Nanobody design against a Bacteroidota translation initiation factor

A glutamate at the end of a helix is the most distinctive residue of this site on a Bacteroidota translation initiation factor: both CDR1 and CDR2 of the starting nanobody reach it. All structures and binding outcomes here are computed predictions, not measurements.

Target sequence: MKKKNNSGMVYSTNPNYTFEEQESSATTPEPEEQLLYVERDRKGRKGKTATLIAGFEGAEEDLKELARVLKAKCGVGGTAKNGEIIIQGDLRDKILGILQSEGYKVKKRGG

Starting nanobody: QVQLQESGGGLVQAGGSLRLSCAASGNIYESFSMGWYRQAPGKEREFVAAIRLFNRTKYADSVKGRFTISRDNAKNTVYLQMNSLKPEDTAVYYCASYKGTYWGQGTQVTVSS

Predicted starting complex, target first:
Amino acid sequence: MKKKNNSGMVYSTNPNYTFEEQESSATTPEPEEQLLYVERDRKGRKGKTATLIAGFEGAEEDLKELARVLKAKCGVGGTAKNGEIIIQGDLRDKILGILQSEGYKVKKRGG
Amino acid sequence: QVQLQESGGGLVQAGGSLRLSCAASGNIYESFSMGWYRQAPGKEREFVAAIRLFNRTKYADSVKGRFTISRDNAKNTVYLQMNSLKPEDTAVYYCASYKGTYWGQGTQVTVSS
Repeated sequence: MKKKNNSGMVYSTNPNYTFEEQESSATTPEPEEQLLYVERDRKGRKGKTATLIAGFEGAEEDLKELARVLKAKCGVGGTAKNGEIIIQGDLRDKILGILQSEGYKVKKRGG
Repeated sequence: QVQLQESGGGLVQAGGSLRLSCAASGNIYESFSMGWYRQAPGKEREFVAAIRLFNRTKYADSVKGRFTISRDNAKNTVYLQMNSLKPEDTAVYYCASYKGTYWGQGTQVTVSS
């Protein structure tokens, strides 16, 4: 496989272009079709806790939009990458409620 | 604890336009997805339009092409732009959260022929 374009955007190339095209934009499953996990994340945080949301399937753009919604509703910072969202603070129950109200199936995991 | 406040209703001639607003206040668990419903005299409440995550929208067949739902995330407000209004659009319009847990008080839209 040969890459012809490196613009800082998410790209896939070429004998398998079909799988990348579908990953990039065409189908994020409906919330009701996904199972998300909400857990505490303390790794590398010097005793502080963040909340990890895992299991998201869909376009990176949609993941980032979900992260923006969660950050706005929670009033805190966070990041989104590679199907995961990290929200500052120990907010599993709050985030579980927000996600469920949008139609996601959600489980808490970890302790 | 959550309140939804509709505004923008009124009297308008057929063929005219109105823009309804729904401002949400209160609870941090409030659904991001919002919708509009309407109830005409003597009829059951019916779905009009919804906007969900990722700006996915859905419309009742009777309003497609004439009504547009949108939102302003900074203002926590959802809008319903209603164009080419018909007398059949006369109703009380309600905004509601996606799961129907919270409802506004309603705003009257009257379209005269």

Numbering is sequential along each chain, with no antibody scheme. The glutamate is target E102. Binder CDR1 runs past it and the target's helical V69, K73 and K94, CDR2 reaches toward target T28 to E32 and D62 to L66, and CDR3 meets target E32, Q100 and S101.

Each round mutates the reference, the best design so far, and mutations carry forward only when a variant becomes the reference. Mutated residues are always the binder's, and their contact partners the target's.

Round 1. S33->P, R52->F and R56->W replace a serine hydrogen-bonded to E102 and arginines salt-bridged to E32 and E30, respectively. The variant's predicted grip on the target loosens. The pose shifts, P33 and W56 merely rest against E102 and E30, and F52 finds no lasting partner. Removing hydrogen-bond donors and positive charge from this acidic patch is the likely cost.

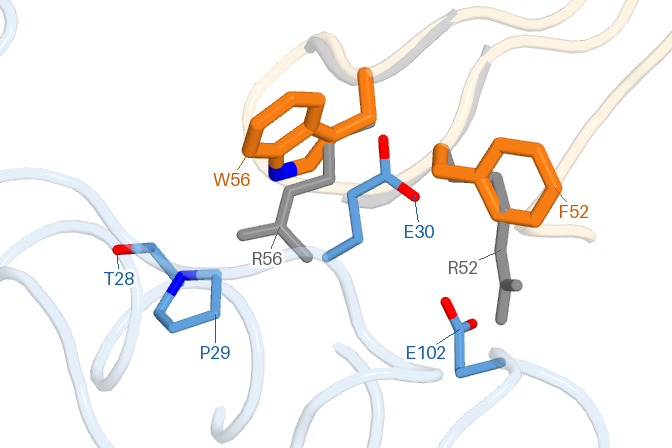
R56->W and R52->F near target T28, P29, E30 and E102, with the old binder laid onto the new pose, old side chains gray, new ones orange and target residues blue. These views use one predicted model apiece and draw its polar contacts as dashes; the text counts only contacts that most of the models share.

Round 2. Y29->Q and F32->Y change a tyrosine touching G97 and a ring lying against V69, K73 and E102. Affinity will probably increase, and this becomes the reference. Q29 meets K94 and I98, Y32 keeps the ring's neighbors, and binder E30 reaches target S101, though some hydrogen bonding to E102 goes. A better fit along the K94 helix may explain the gain.

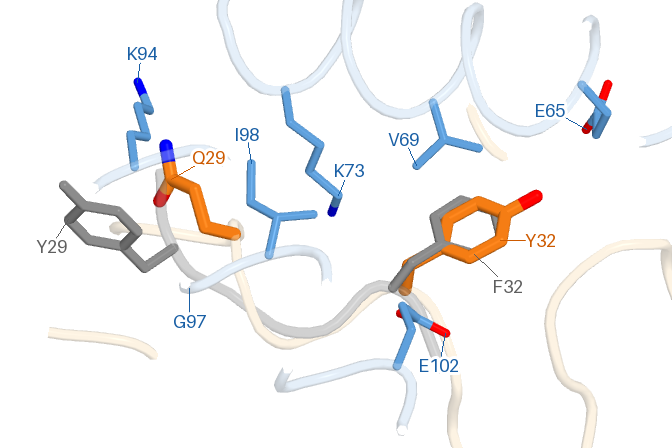
F32->Y and Y29->Q with target V69, K73, K94, I98 and E102.

Round 3. S31->K and Y32->F alter a serine grazing K73 and the ring beside V69, K73 and E102. Per the model, binding moves sharply downward, and no reliable placement emerges. Since F32 served in the starting design, the likelier cause is a new positive charge next to target K73.

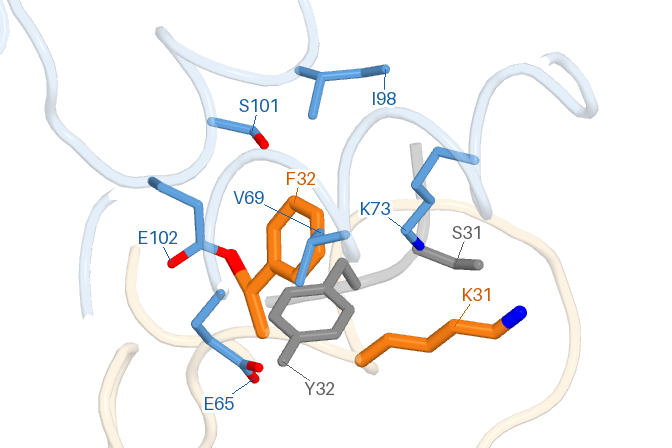
Y32->F and S31->K with target V69, K73 and E102.

Round 4. Y32->E and F54->Q remove that ring and another, nestled among T28, F56, D62 and E65. With these, the binder is predicted to hold the target far less firmly. Its position becomes uncertain. Both sites lose aromatic surface, and the new glutamate may also repel target E102.

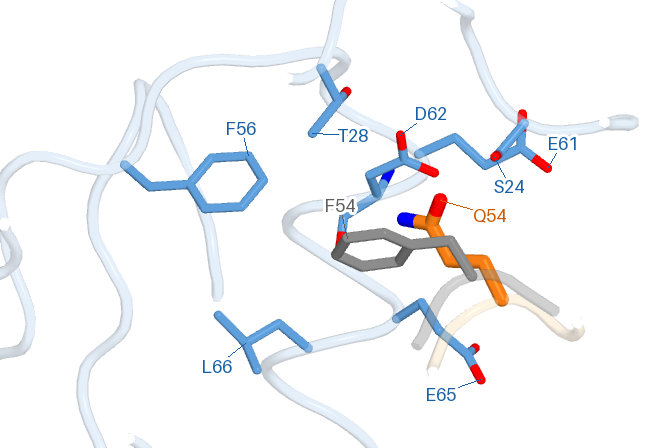
F54->Q, laid onto the reference pose, with target T28, F56, D62 and E65.

Round 5. R52->N and F54->I replace the arginine engaging P31, E32 and the E102 backbone, and the ring beside F56. The modelled grip loosens greatly. In a shifted pose, N52 has no stable partner, and I54 touches D62, E65 and L66 but neither T28 nor F56. The shorter side chains apparently cannot span these sites, and a new bridge from binder R56 to target D62 does not compensate.

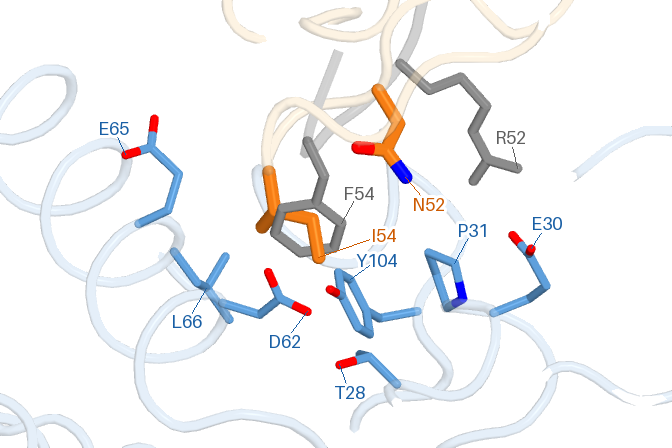
F54->I and R52->N with target T28, P31, D62, E65 and L66.

Round 6. I28->T, S31->V and Y32->F change a residue whose backbone bonds to K73, the serine skimming K73, and the ring against V69. Affinity is expected to rise, making this the reference. T28 and V31 both hydrogen-bond to K73 through their backbones, F32 keeps the ring's contacts, and binder E30 gains target G97, I98 and a backbone bond to S101. CDR1 seems better seated, though no single mutation can take the credit.

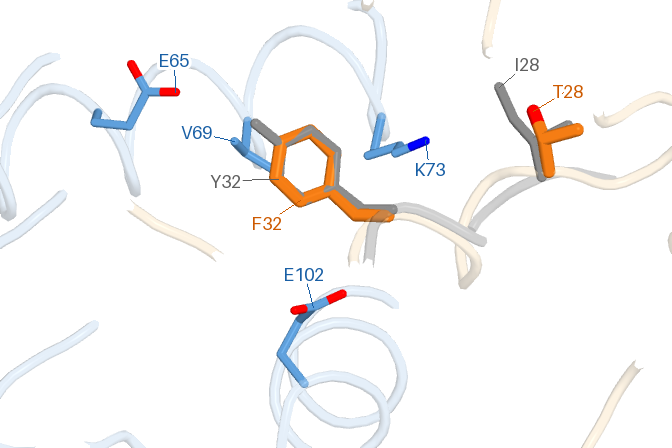
Y32->F and I28->T with target V69, K73 and E102.

Round 7. F32->M and Y98->R replace the ring against V69 and K73, and a CDR3 tyrosine that hydrogen-bonds to E32 and touches E102. Computed binding moves far downward from the reference. The model cannot settle the complex. Arginine might seem suited to these glutamates, but two flexible chains may fit less well than two flat rings.

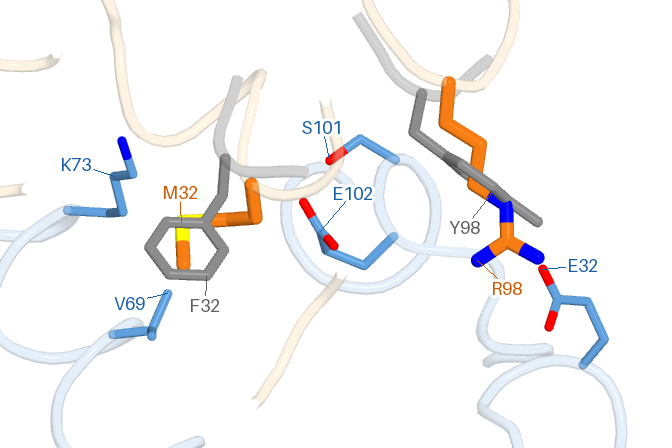
Y98->R and F32->M, laid onto the reference pose, with target E32, V69, K73 and E102.

Round 8. Q29->Y and S33->R alter a glutamine hydrogen-bonded to K94 and a serine bonded to E102 by both backbone and side chain. The binder is predicted to hold on much more weakly. No dependable pose results. Y29 was tolerated at the start, so suspicion falls on arginine crowding the serine's close approach to E102.

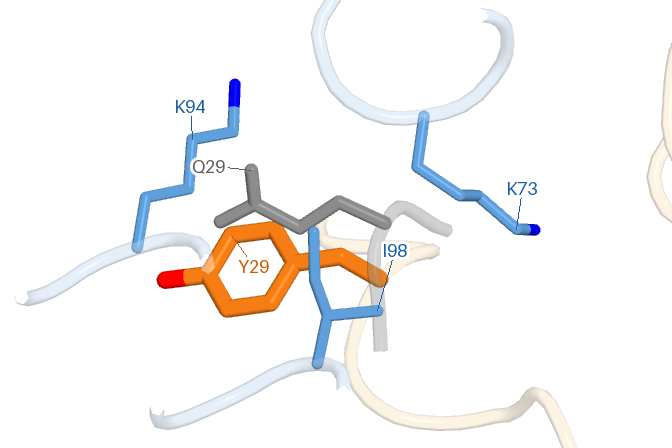
Q29->Y with target K73, K94 and I98.

Round 9. S33->Q and K99->P replace the same serine and a lysine bonded to the Q100 backbone. The predicted grip slackens severely, leaving the binding geometry unresolved. Glutamine may be too long for position 33, while proline cannot donate a hydrogen bond and could distort CDR3.

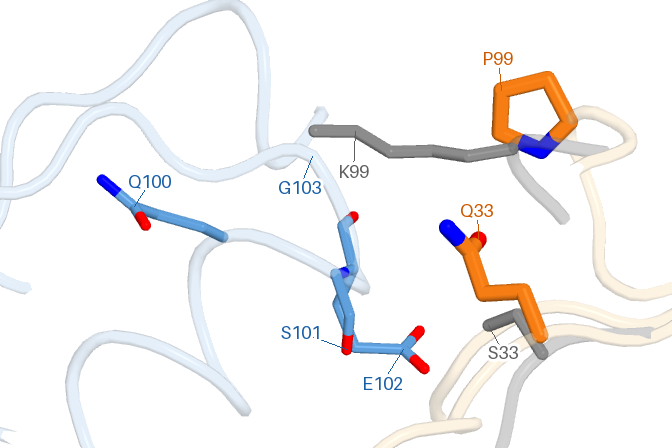
K99->P and S33->Q, laid onto the reference pose, with target Q100, S101 and E102.

Round 10. Q29->I, V31->L and K99->H change residues hydrogen-bonded to K94, K73 and Q100, respectively. Affinity will probably fall steeply. I29 loses steady contact, L31 keeps its backbone bond and touches V69, A72 and K73, and H99 bonds to the S101 backbone. Binder T28 releases target K73, and binder E30 trades target G97 and I98 for R68. CDR1 appears pulled off the K94 helix, which the new contacts do not offset.

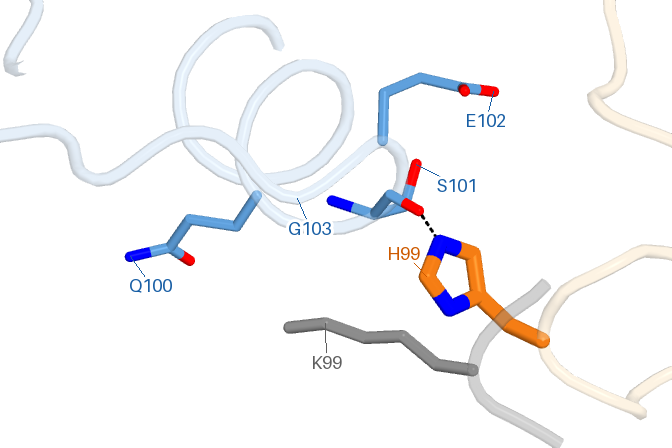
K99->H with target Q100, S101 and E102.

Round 11. Q29->W and F54->V replace the glutamine at K94 and the ring beside F56. Per the model, binding drops far below the reference, with no trustworthy arrangement. Valine probably underfills the ring's site, although tryptophan's bulk could also interfere.

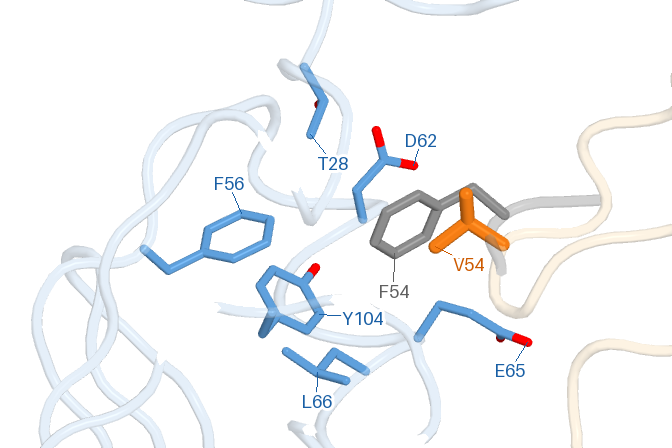
F54->V, laid onto the reference pose, with target T28, F56, D62 and E65.

Round 12. R52->V and F54->L remove an arginine now bridging both E30 and E32, along with the same ring. The binder's computed hold is far weaker, and its placement is unclear. Valine cannot pair with acids, and leucine, though hydrophobic, may be a poor substitute for a flat aromatic face.

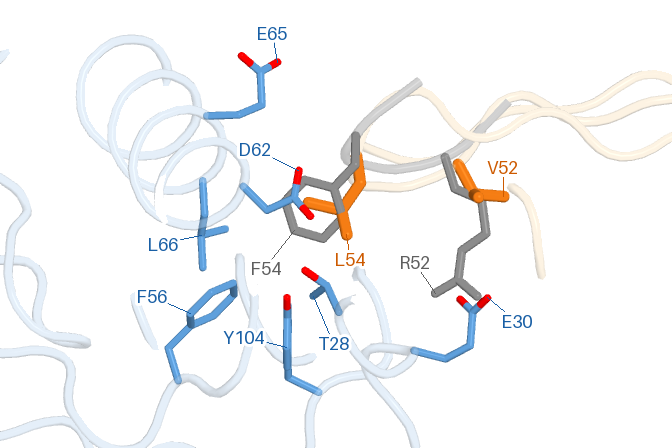
F54->L and R52->V, laid onto the reference pose, with target T28, E30, F56 and E65.

Round 13. Q29->E and F32->Y change the glutamine bonded to K94 and the ring against V69, K73 and E102. The predicted grip tightens, and the variant becomes the reference. E29 forms a salt bridge with K94, while Y32 keeps the ring's contacts and adds a hydrogen bond to E65. Both plausibly help by adding polar complementarity with little change in shape.

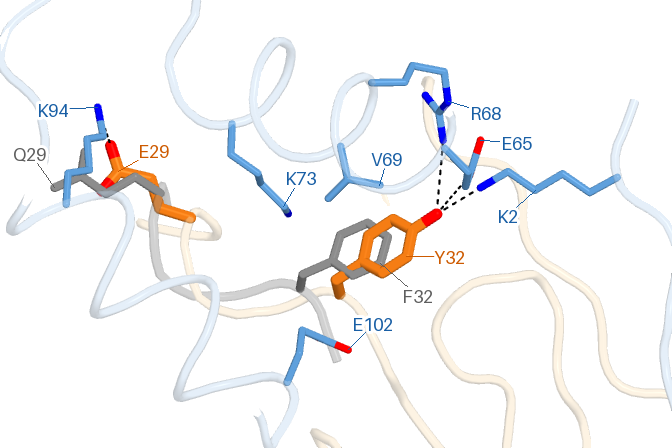
F32->Y and Q29->E with target E65, V69, K73, K94 and E102.

Round 14. Y32->F and R52->Y remove the hydroxyl that reaches E65 and the arginine bridging E30 and E32. Affinity is expected to decrease greatly. The model finds no convincing pose. Earlier references accommodated F32, so losing the arginine's charge is the likelier cause.

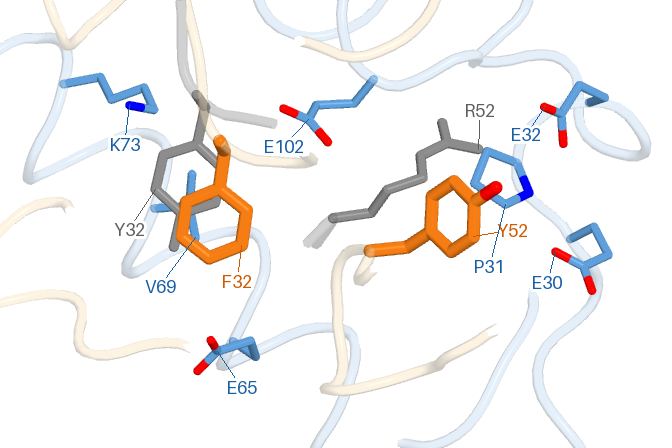
Y32->F and R52->Y with target E30, E32, E65 and V69.

Round 15. S33->R and R56->M replace the serine at E102 and an arginine that bonds to the T28 backbone and bridges E30. Modelled binding moves a long way downward, and the docking is uncertain. Crowding at 33 and a lost salt bridge at 56 could each contribute.

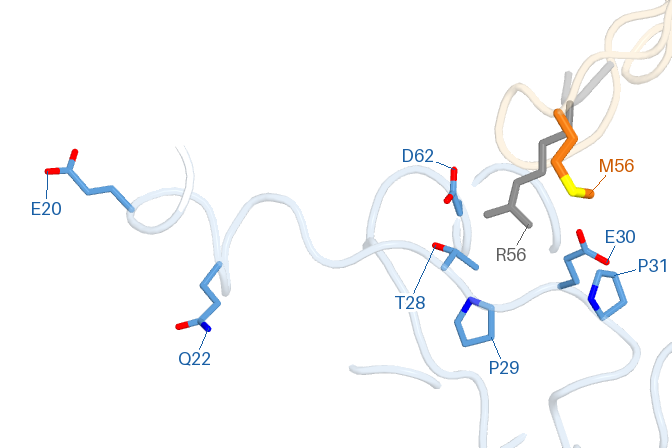
R56->M with target T28, P29, E30 and P31.

Round 16. E29->Q and F54->Q alter the glutamate paired with K94 and the ring beside F56. With both, the binder is predicted to hold far less firmly and has no well-defined position. Q29 worked in earlier references, which points mainly to the missing ring.

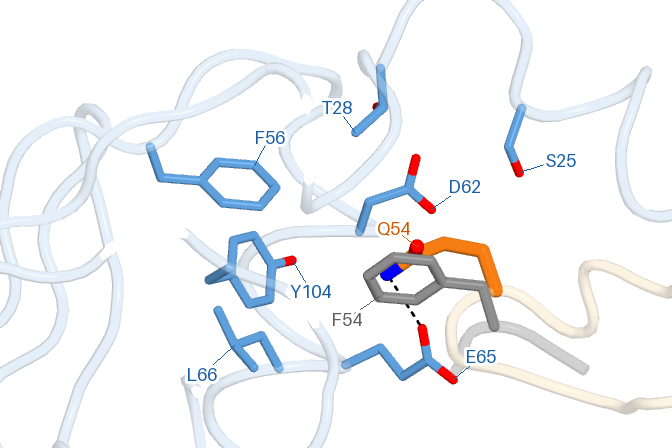
F54->Q with target T28, F56, D62 and E65.

Round 17. E29->D, L53->W and T57->V change the partner of K94, a leucine against L66, E102 and Y104, and a threonine with no lasting contact. The computed grip loosens. D29 still bridges K94 and adds a backbone bond to K73, W53 trades Y104 for V69 and a hydrogen bond to E102, and V57 stays uninvolved. Binder K99 loses its bond to target Q100, but the contacts do not clearly explain the decline.

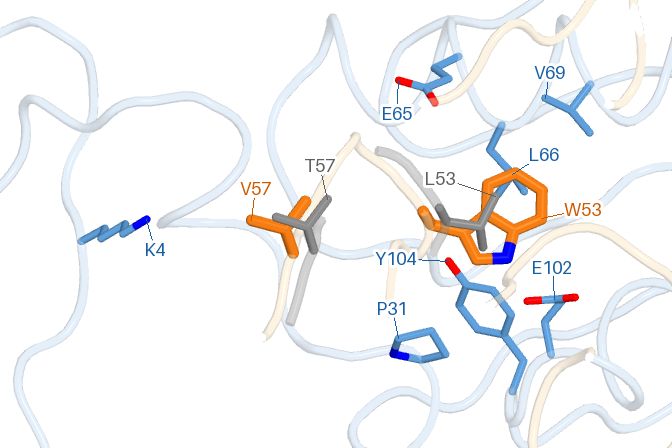
L53->W and T57->V with target L66, V69, E102 and Y104.

Round 18. L53->I and K99->L replace that leucine and the lysine that bonds to Q100 and touches S101. Affinity will probably stay about the same, so the reference stands. I53 retains only L66, and L99 only S101. The lost contacts seem to matter little, suggesting some latitude at both positions.

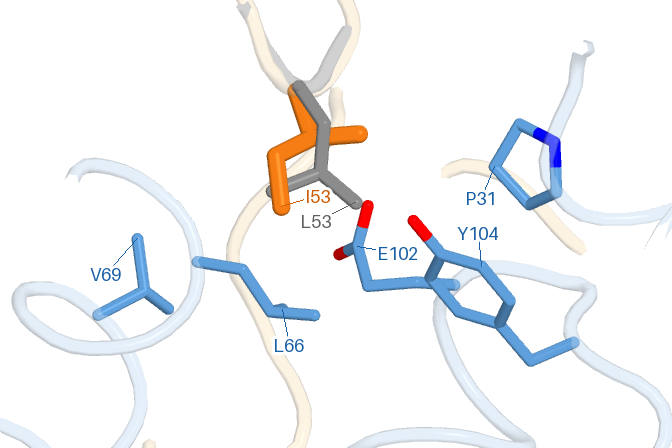
L53->I with target L66, V69, E102 and Y104.

Round 19. Y32->R, S33->L and Y59->P change the ring bonded to E65, the serine at E102, and a tyrosine with no regular partner. Per the model, binding falls sharply, and no credible pose remains. The first two probably disrupt the fit around E102, while proline could disturb the nanobody's own fold.

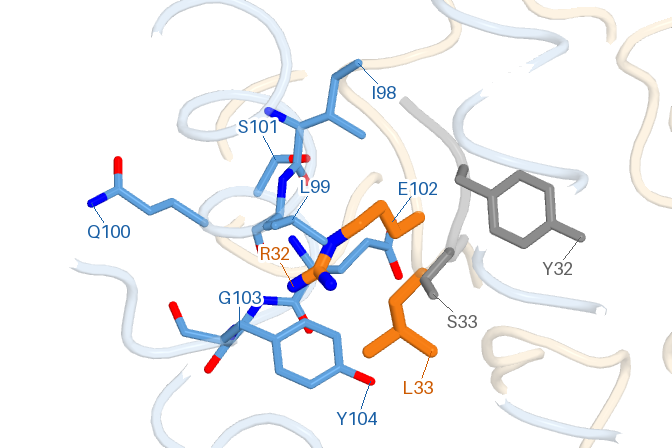
Y32->R and S33->L, laid onto the reference pose, with target I98, S101, E102 and Y104.

The best design overall comes from round 13 and differs from the start by I28->T, Y29->E, S31->V and F32->Y, all in CDR1. It is predicted to bind far better than the start, with a confidently modelled interface.

Final nanobody: QVQLQESGGGLVQAGGSLRLSCAASGNTEEVYSMGWYRQAPGKEREFVAAIRLFNRTKYADSVKGRFTISRDNAKNTVYLQMNSLKPEDTAVYYCASYKGTYWGQGTQVTVSS

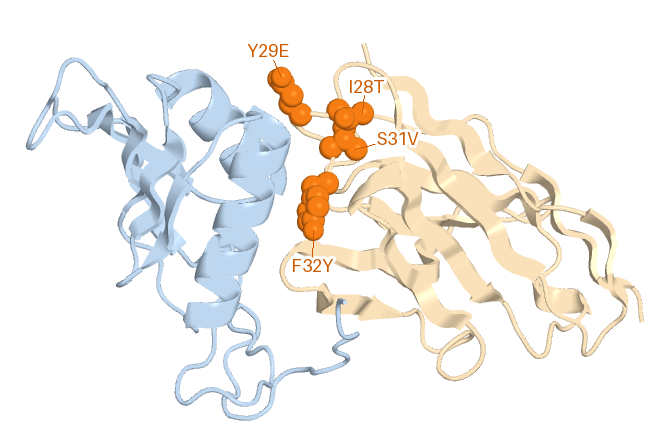
The whole final complex, with the target pale blue, the binder pale orange and side chains that differ from the start as orange spheres.

The predictions favor a binder with a small hydrogen-bonding serine at 33 facing target E102, and an aromatic ring at 32 against target V69 and K73, where tyrosine can also reach E65. They favor glutamate at binder 29 for target K94, and compact residues at binder 28 and 31 whose backbones bond to K73. In CDR2, they favor arginines at 52 and 56 for the target's acidic E30 and E32, and phenylalanine at 54 beside target F56. Binder Y98, bonded to target E32, is worth keeping, while positions 53 and 99 appear to accept modest hydrophobic substitutions.

The changes to avoid are bulk at binder 33, positive charge at 31, nonaromatic residues at 32 or 54, and loss of either CDR2 arginine. Every round changes several residues together, so these preferences remain inferences from the predicted pattern.